Designing a nanobody against a Paraglaciecola S18-alanine N-acetyltransferase

The surface this nanobody covered on Paraglaciecola ribosomal protein S18-alanine N-acetyltransferase combined aromatic-rich loops, a short helical stretch, and strands bearing hydrophobic and acidic side chains.

Target sequence: MSLHFTPLTEENSQLGFQIHSNSQFKPWSRNVYDDCLTPPYFAYYLEFEDQFLGYFIGMKVVDEATLIDIAVDKKNRGQGAGRKLLEHFIESCRRDNIQKVWLEVRESNFAAIRLYESVGFNIVETRRDYYPAKVGTEDAYIMCLELRFYQP

Starting nanobody: QVQLQESGGGLVQAGGSLRLSCAASGTISRNSRMGWYRQAPGKERELVAGIYGGGTIKYADSVKGRFTISRDNAKNTVYLQMNSLKPEDTAVYYCAVKEVPRPGYGEDYVYWGQGTQVTVSS

The two are predicted to dock like this:
Amino acid sequence: MSLHFTPLTEENSQLGFQIHSNSQFKPWSRNVYDDCLTPPYFAYYLEFEDQFLGYFIGMKVVDEATLIDIAVDKKNRGQGAGRKLLEHFIESCRRDNIQKVWLEVRESNFAAIRLYESVGFNIVETRRDYYPAKVGTEDAYIMCLELRFYQP
Amino acid sequence: QVQLQESGGGLVQAGGSLRLSCAASGTISRNSRMGWYRQAPGKERELVAGIYGGGTIKYADSVKGRFTISRDNAKNTVYLQMNSLKPEDTAVYYCAVKEVPRPGYGEDYVYWGQGTQVTVSS
Repeated sequence: MSLHFTPLTEENSQLGFQIHSNSQFKPWSRNVYDDCLTPPYFAYYLEFEDQFLGYFIGMKVVDEATLIDIAVDKKNRGQGAGRKLLEHFIESCRRDNIQKVWLEVRESNFAAIRLYESVGFNIVETRRDYYPAKVGTEDAYIMCLELRFYQP
Repeated sequence: QVQLQESGGGLVQAGGSLRLSCAASGTISRNSRMGWYRQAPGKERELVAGIYGGGTIKYADSVKGRFTISRDNAKNTVYLQMNSLKPEDTAVYYCAVKEVPRPGYGEDYVYWGQGTQVTVSS
């Protein structure tokens, strides 16, 4: 069996919600998660041999898109699933003639930032005290990819 | 902080029409949903209609075909055209802005207007 992308919907959201909840300091409620799986959001999950590896959630508005959430099951990290998810998201954006993709990421999430930079995202803004943290807050980077610069 | 100003409510006979508008001050993401909720006395607030900056629209089943929502992104303004009004449409109508949920927060962010009364007489 090979890697397979499947639309993530309210009807198949259980494992995605579990991954989301285990990945976030303050996760969304199930209702918020499921609402992000309906239009105008778009979402896919990645599976291998019936194993749910991870998912993304995005939104397209006019000629720009936002990567709202991306997560890989903790036990499957470090094996390229995050890159596969990101590439699938970007290719969907290219097919819809999106010109720019935006995302927000905790400044301490060095692995994610490195991944985003490897496909051409650049940090364009730092937002101070953006995320809650175990103690106090944490800054966010706002990153942008102009799709004419995308490097698969 | 977003501030919302509704207008256009009032008294109308059944079968009549009203047009609500709501202007938002402050910065609103094109990803946010602008829309209308309503609350009749003794009932819970319910979504009537919502519209995203890209044009995606949601309606409550009870108003489909009678109400039309539209949005002017340049003016940060949302409109609700209400036709074929029924006495059961009587409620306070609230403008609302629902921001895109941010992972790691655990909350929905909804800004509310003060509301405008719509009364439909039989």

All structures and binding effects here were computed and would need confirming by experiment. Numbering is sequential along each chain, and residues belong to the nanobody unless marked as the target's. Each step was compared with the baseline, the best design up to that point.

Step 1 combined Tyr52→Trp, Gly54→His and Gly104→Leu. In CDR2, Tyr52 rested on target Pro40 and Gly54 grazed target Val61; in CDR3, the Gly104 backbone hydrogen-bonded to target Gln24 and Lys26. Where these mutations were made, predicted affinity dropped steeply. No reliable complex emerged, so crowding by the larger side chains was only a guess.

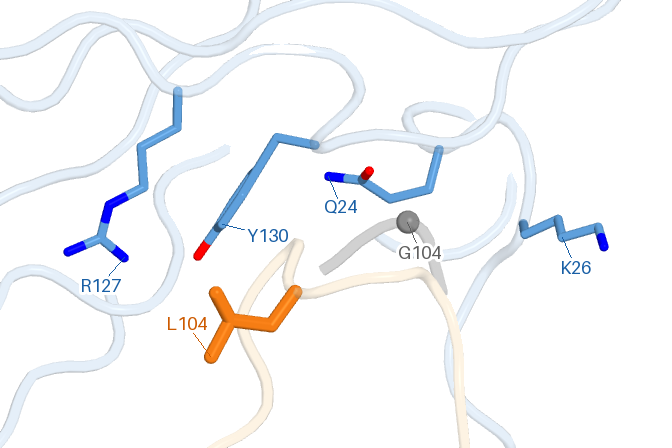
Gly104→Leu laid onto the baseline pose near target Gln24 and Lys26, with the old residue gray, the new orange and the target blue. These views use one predicted model apiece and draw its polar contacts as dashes; the text follows the consensus of the predictions, so the two can differ.

Step 2 tried Gly54→Ala, Pro103→Asp and Gly106→Leu. Pro103 lay against target Trp28 and Asp69, and Gly106 shared a backbone hydrogen bond with target Lys26. Of the two designs, the better predicted binder was the baseline, by far. The variant could not be placed confidently, though repulsion between Asp103 and target Asp69 may have contributed.

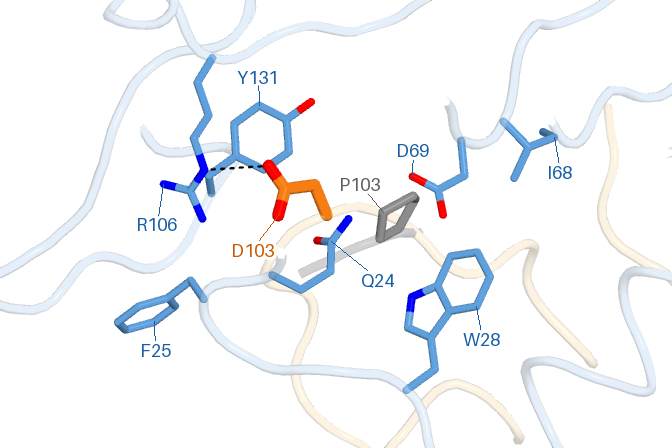
Pro103→Asp with target Trp28, Ile68 and Asp69.

Step 3 paired Tyr52→Arg with Pro101→Glu, replacing a proline nestled among target Trp28, Val32 and Cys36. So modified, the binder's computed affinity fell sharply. There was no dependable pose, but a charge would plausibly be costly to bury in that hydrophobic patch.

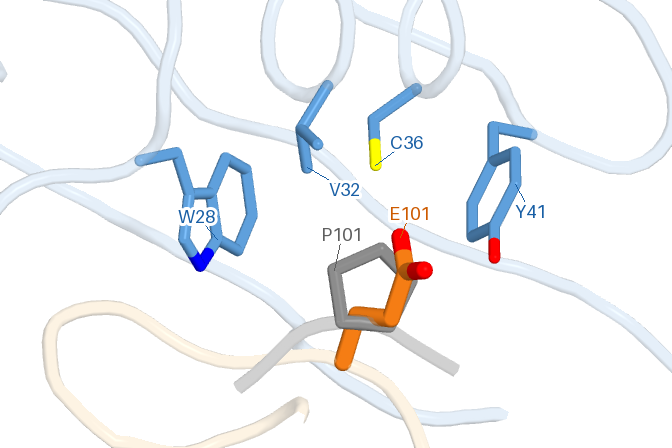
Pro101→Glu with target Trp28, Val32, Cys36 and Tyr41.

Step 4 made Arg102→Asn and Gly106→Asp. Arg102 leaned on target Tyr130 and bonded through its backbone to target Trp28. Predicted engagement of the target waned. Asn102 kept both contacts and added hydrogen bonds to target Glu104 and Tyr130, but Asp106 lost the glycine's bond to target Lys26, perhaps outweighing those gains.

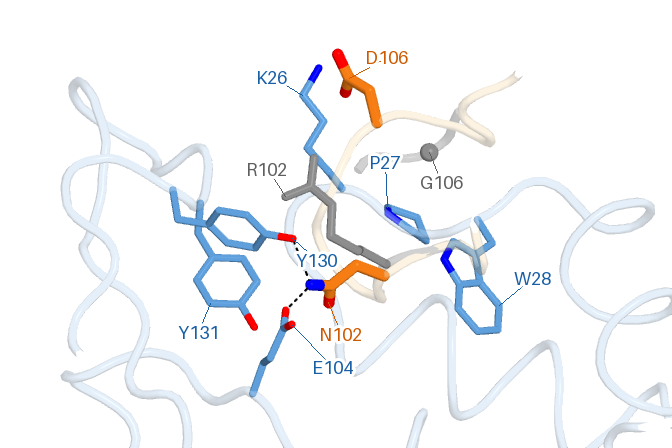
Arg102→Asn and Gly106→Asp with target Lys26, Trp28, Glu104 and Tyr130.

Step 5 introduced Asn31→Val, Pro101→Tyr and Pro103→Arg. Asn31, in CDR1, touched target Met59 and hydrogen-bonded to target Thr66, while both prolines met target Trp28. Applied to the baseline, the set strongly disfavored predicted binding. Val31 packed without the hydrogen bond, Tyr101 reached target Glu104 and Tyr130, and Arg103 paired with target Asp69. Position 101 had left its hydrophobic patch and Lys98 lost its salt bridge to target Asp35, suggesting a displaced CDR3.

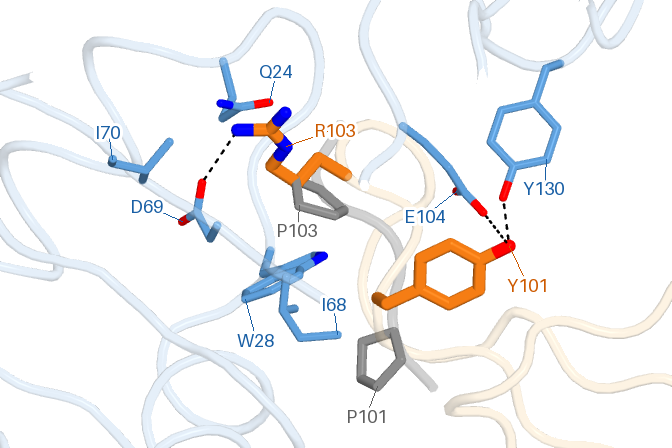
Pro103→Arg and Pro101→Tyr with target Trp28, Asp69, Glu104 and Tyr130.

Step 6 brought Gly53→Leu and Glu107→Asp. Gly53 only brushed target Val61, and Glu107 had no stable partner. The pair strengthened predicted binding and entered the baseline. Leu53 packed against target Val61, while Asp107 hydrogen-bonded to the side chain and backbone of target Ser29. Arg30 also gained a bond to the target's Val61 backbone and a salt bridge to its Asp63. Added hydrophobic contact and a shorter, better-placed acid may both have helped.

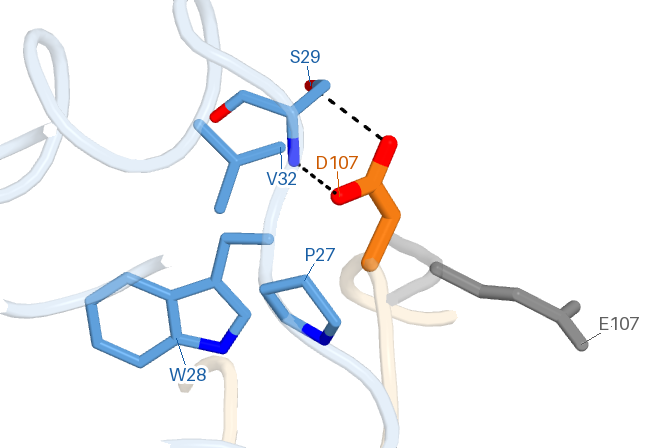
Glu107→Asp with target Ser29 and Val32.

Step 7 tested Tyr52→Val, Pro103→Phe and Gly104→Val. Tyr52 now touched target Pro40 and Met59, and the other two both contacted target Gln24. With these in place, expected affinity plunged. No trustworthy pose was available to explain it, although adjacent bulky hydrophobics might have fitted poorly at the partly polar site.

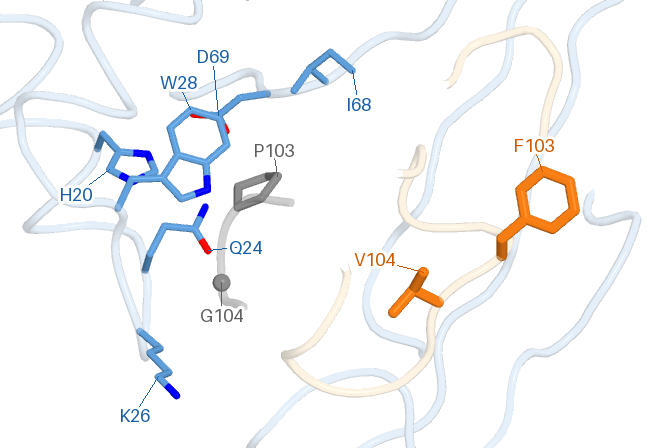
Pro103→Phe and Gly104→Val laid onto the baseline pose near target Gln24, Trp28 and Asp69.

Step 8 made Tyr52→Met and Gly106→Asn, at a glycine whose backbone bonded to target Lys26 and Trp28. Between baseline and variant, the prediction heavily favored the baseline. Met52 made no lasting contact, Asn106 kept only the bond to target Trp28, and Thr56 came off target Pro40. Both CDR2 and CDR3 had probably loosened.

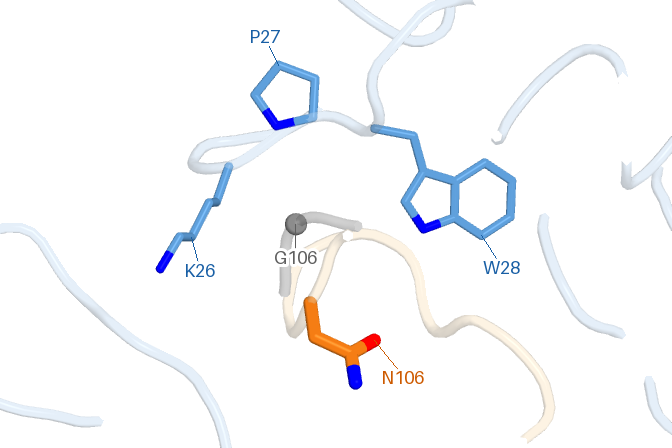
Gly106→Asn with target Lys26, Pro27 and Trp28.

Step 9 joined Arg102→Asn with Tyr105→His. Arg102 hydrogen-bonded to target Tyr130, and Tyr105 sat on target Pro132. Through these mutations, modelled affinity fell a long way. Asn102 bonded to target Glu104 and Tyr131, and His105 to the target's Tyr130 backbone. However, Arg30 lost its recently gained bonds and Thr56 left target Pro40, so local gains may have come at the expense of the other loops.

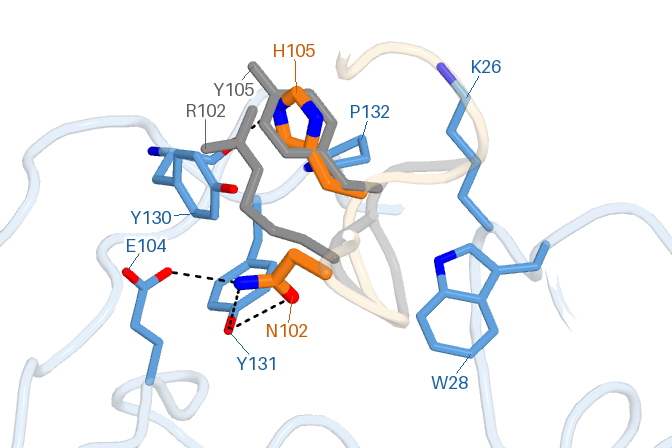
Arg102→Asn and Tyr105→His with target Glu104, Tyr130, Tyr131 and Pro132.

Step 10 combined Pro103→Arg, Gly104→Asp and Tyr105→His. Pro103 touched target Gln24, Trp28, Ile68 and Asp69, Gly104 offered a backbone bond to target Gln24, and Tyr105 met target Pro132. Predicted engagement intensified, and all three were carried forward. Arg103 formed a salt bridge with target Asp69, Asp104 paired with target Arg106 and bonded to the target's Phe25 backbone, and His105 settled against target Tyr130 and Tyr131. Complementary charges plausibly helped, though no mutation was isolated.

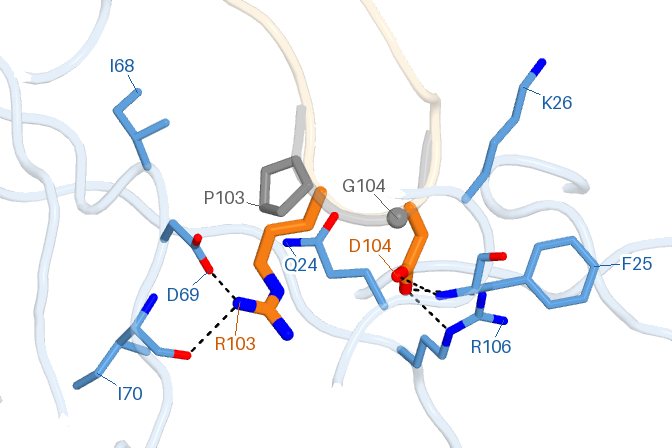
Pro103→Arg and Gly104→Asp with target Phe25, Asp69 and Arg106.

Step 11 tried Ile57→Thr, Arg103→Ala and Val110→Ile. Only Arg103 had steady contacts, including target Asp69 and the target's Ile70 backbone. The set was roughly neutral for computed binding, and the baseline stayed. Ala103 scarcely reached the target and the other two made no stable contact, suggesting that the arginine's salt bridge was dispensable.

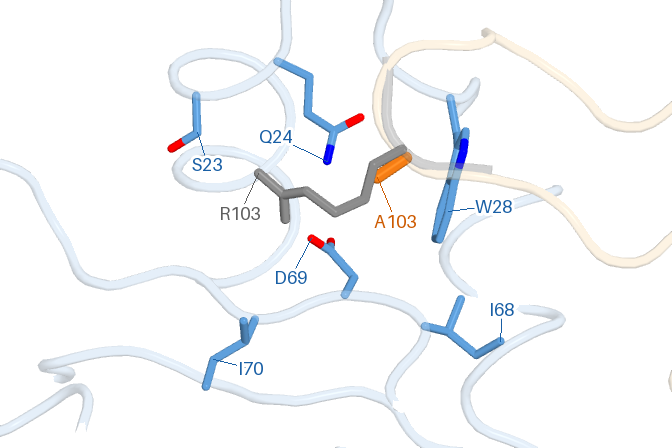
Arg103→Ala with target Gln24, Asp69 and Ile70.

Step 12 paired Asp108→Pro with Val110→Ile. Asp108 skimmed target Val32, and Val110 had no regular partner. These mutations strengthened modelled binding, and both were kept. Pro108 packed against target Val32, Ile110 remained without a partner, and Pro101 gained target Tyr41. Proline may have suited the nonpolar neighbor and stiffened the loop, but an indirect contribution from Ile110 could not be excluded.

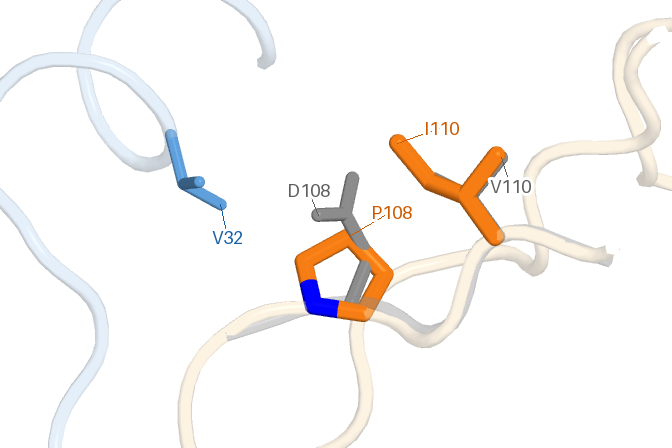
Asp108→Pro and Val110→Ile with target Val32.

Step 13 made the reversions Asp104→Gly and Pro108→Asp, at residues contacting target Arg106 and Val32 respectively. Where both were reverted, predicted affinity declined. Gly104 retained only its backbone bond to target Gln24, and Asp108 hardly met target Val32. Either loss, or both, could have been responsible.

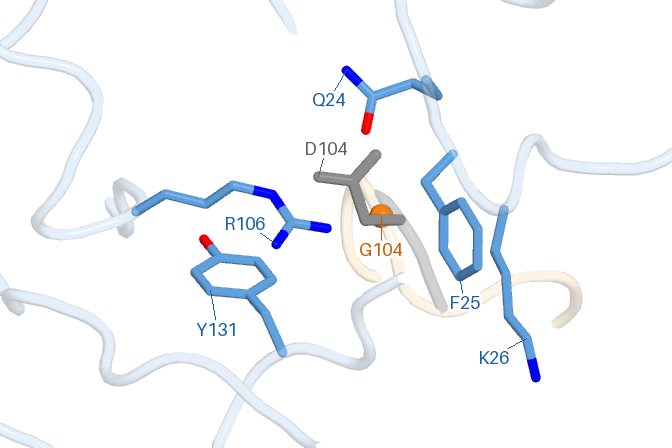
Asp104→Gly with target Gln24, Phe25 and Arg106.

Step 14 introduced Tyr52→Leu, Lys98→Asn and Asp107→Glu. The old residues contacted target Pro40, Asp35 and Ser29 respectively. Of the two designs, the baseline was much the better predicted binder. Leu52 and Asn98 held no stable contacts, while Glu107 kept the bonds to target Ser29 but lost packing against target Val32. Weakening several anchors together probably explained the drop.

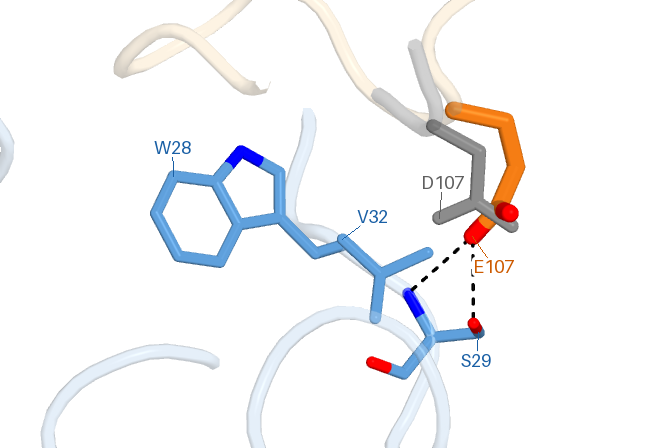
Asp107→Glu with target Trp28, Ser29 and Val32.

Step 15 tested Gly54→Phe and Pro108→Val. Gly54 lightly touched target Val61 and Val62, and Pro108 rested on target Val32. Thus altered, the binder's expected affinity fell greatly. Phe54 packed against target Val61 and Val62, but Val108 lost contact and Arg30 lost its bonds to target Val61 and Asp63. The ring may have displaced Arg30, or CDR3 may have missed the proline's rigidity.

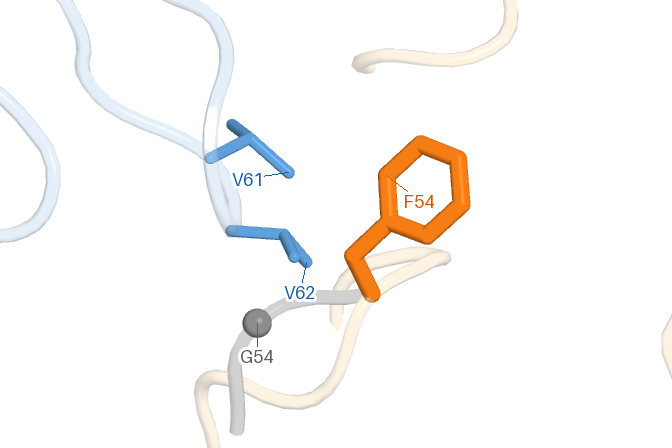
Gly54→Phe with target Val61 and Val62.

Step 16 made Arg30→Gly and Asp107→Asn. Arg30 formed salt bridges with target Asp63 and Glu64, and Asp107 bonded to target Ser29. Computed engagement weakened. Asn107 preserved those hydrogen bonds, whereas Gly30 merely grazed target Val61. The missing salt bridges offered a likely explanation, though the two mutations were not separated.

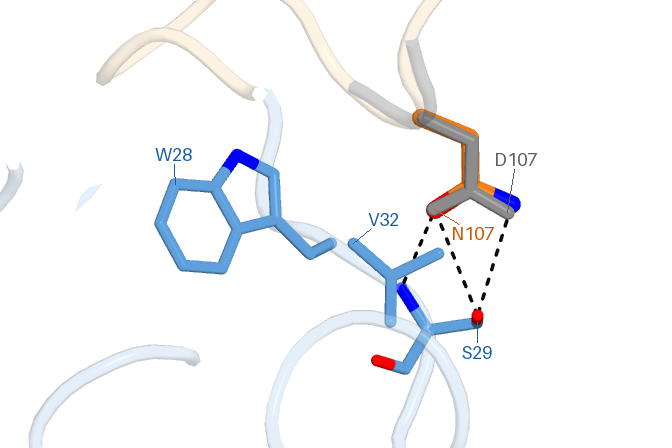
Asp107→Asn with target Trp28, Ser29 and Val32.

The best design overall came from step 12 and carried Gly53→Leu, Pro103→Arg, Gly104→Asp, Tyr105→His, Glu107→Asp, Asp108→Pro and Val110→Ile. It was predicted to bind far better than the starting nanobody, with a confidently modelled interface.

Final sequence: QVQLQESGGGLVQAGGSLRLSCAASGTISRNSRMGWYRQAPGKERELVAGIYLGGTIKYADSVKGRFTISRDNAKNTVYLQMNSLKPEDTAVYYCAVKEVPRRDHGDPYIYWGQGTQVTVSS

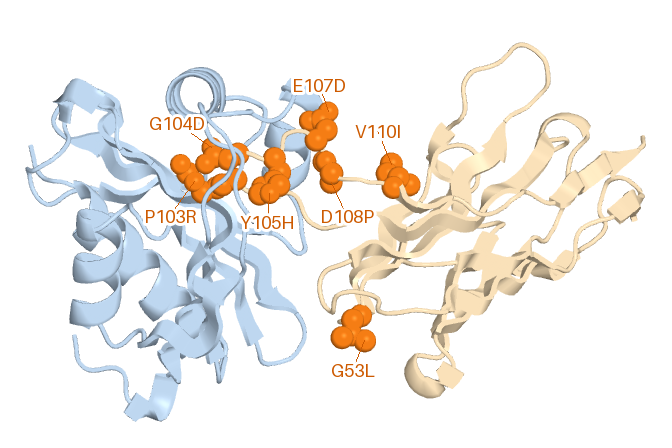
The final complex, with the target pale blue, the nanobody pale orange and side chains differing from the start as orange spheres.

Against this target, the predictions favored an interface carried mainly by CDR3. That meant prolines at 101 and 108 against the hydrophobic patch around target Val32, Arg102 and His105 beside target Tyr130, and short acids at 104 and 107 facing target Arg106 and Ser29. Glycine at 106 kept a backbone bond to target Lys26, while position 103 accepted arginine or alanine. Around this core they favored Tyr52 on target Pro40, a hydrophobic Leu53 on target Val61, and positive charges facing acids: Arg30 at target Asp63 and Glu64, and Lys58 and Lys98 at target Asp35.

The predictions disfavored every variant that replaced Tyr52, Gly54, Pro101, Arg102 or Gly106, or put a branched hydrophobic residue at 104, although these changes always came with others. They also argued against adding contacts in one loop at the cost of established anchors elsewhere.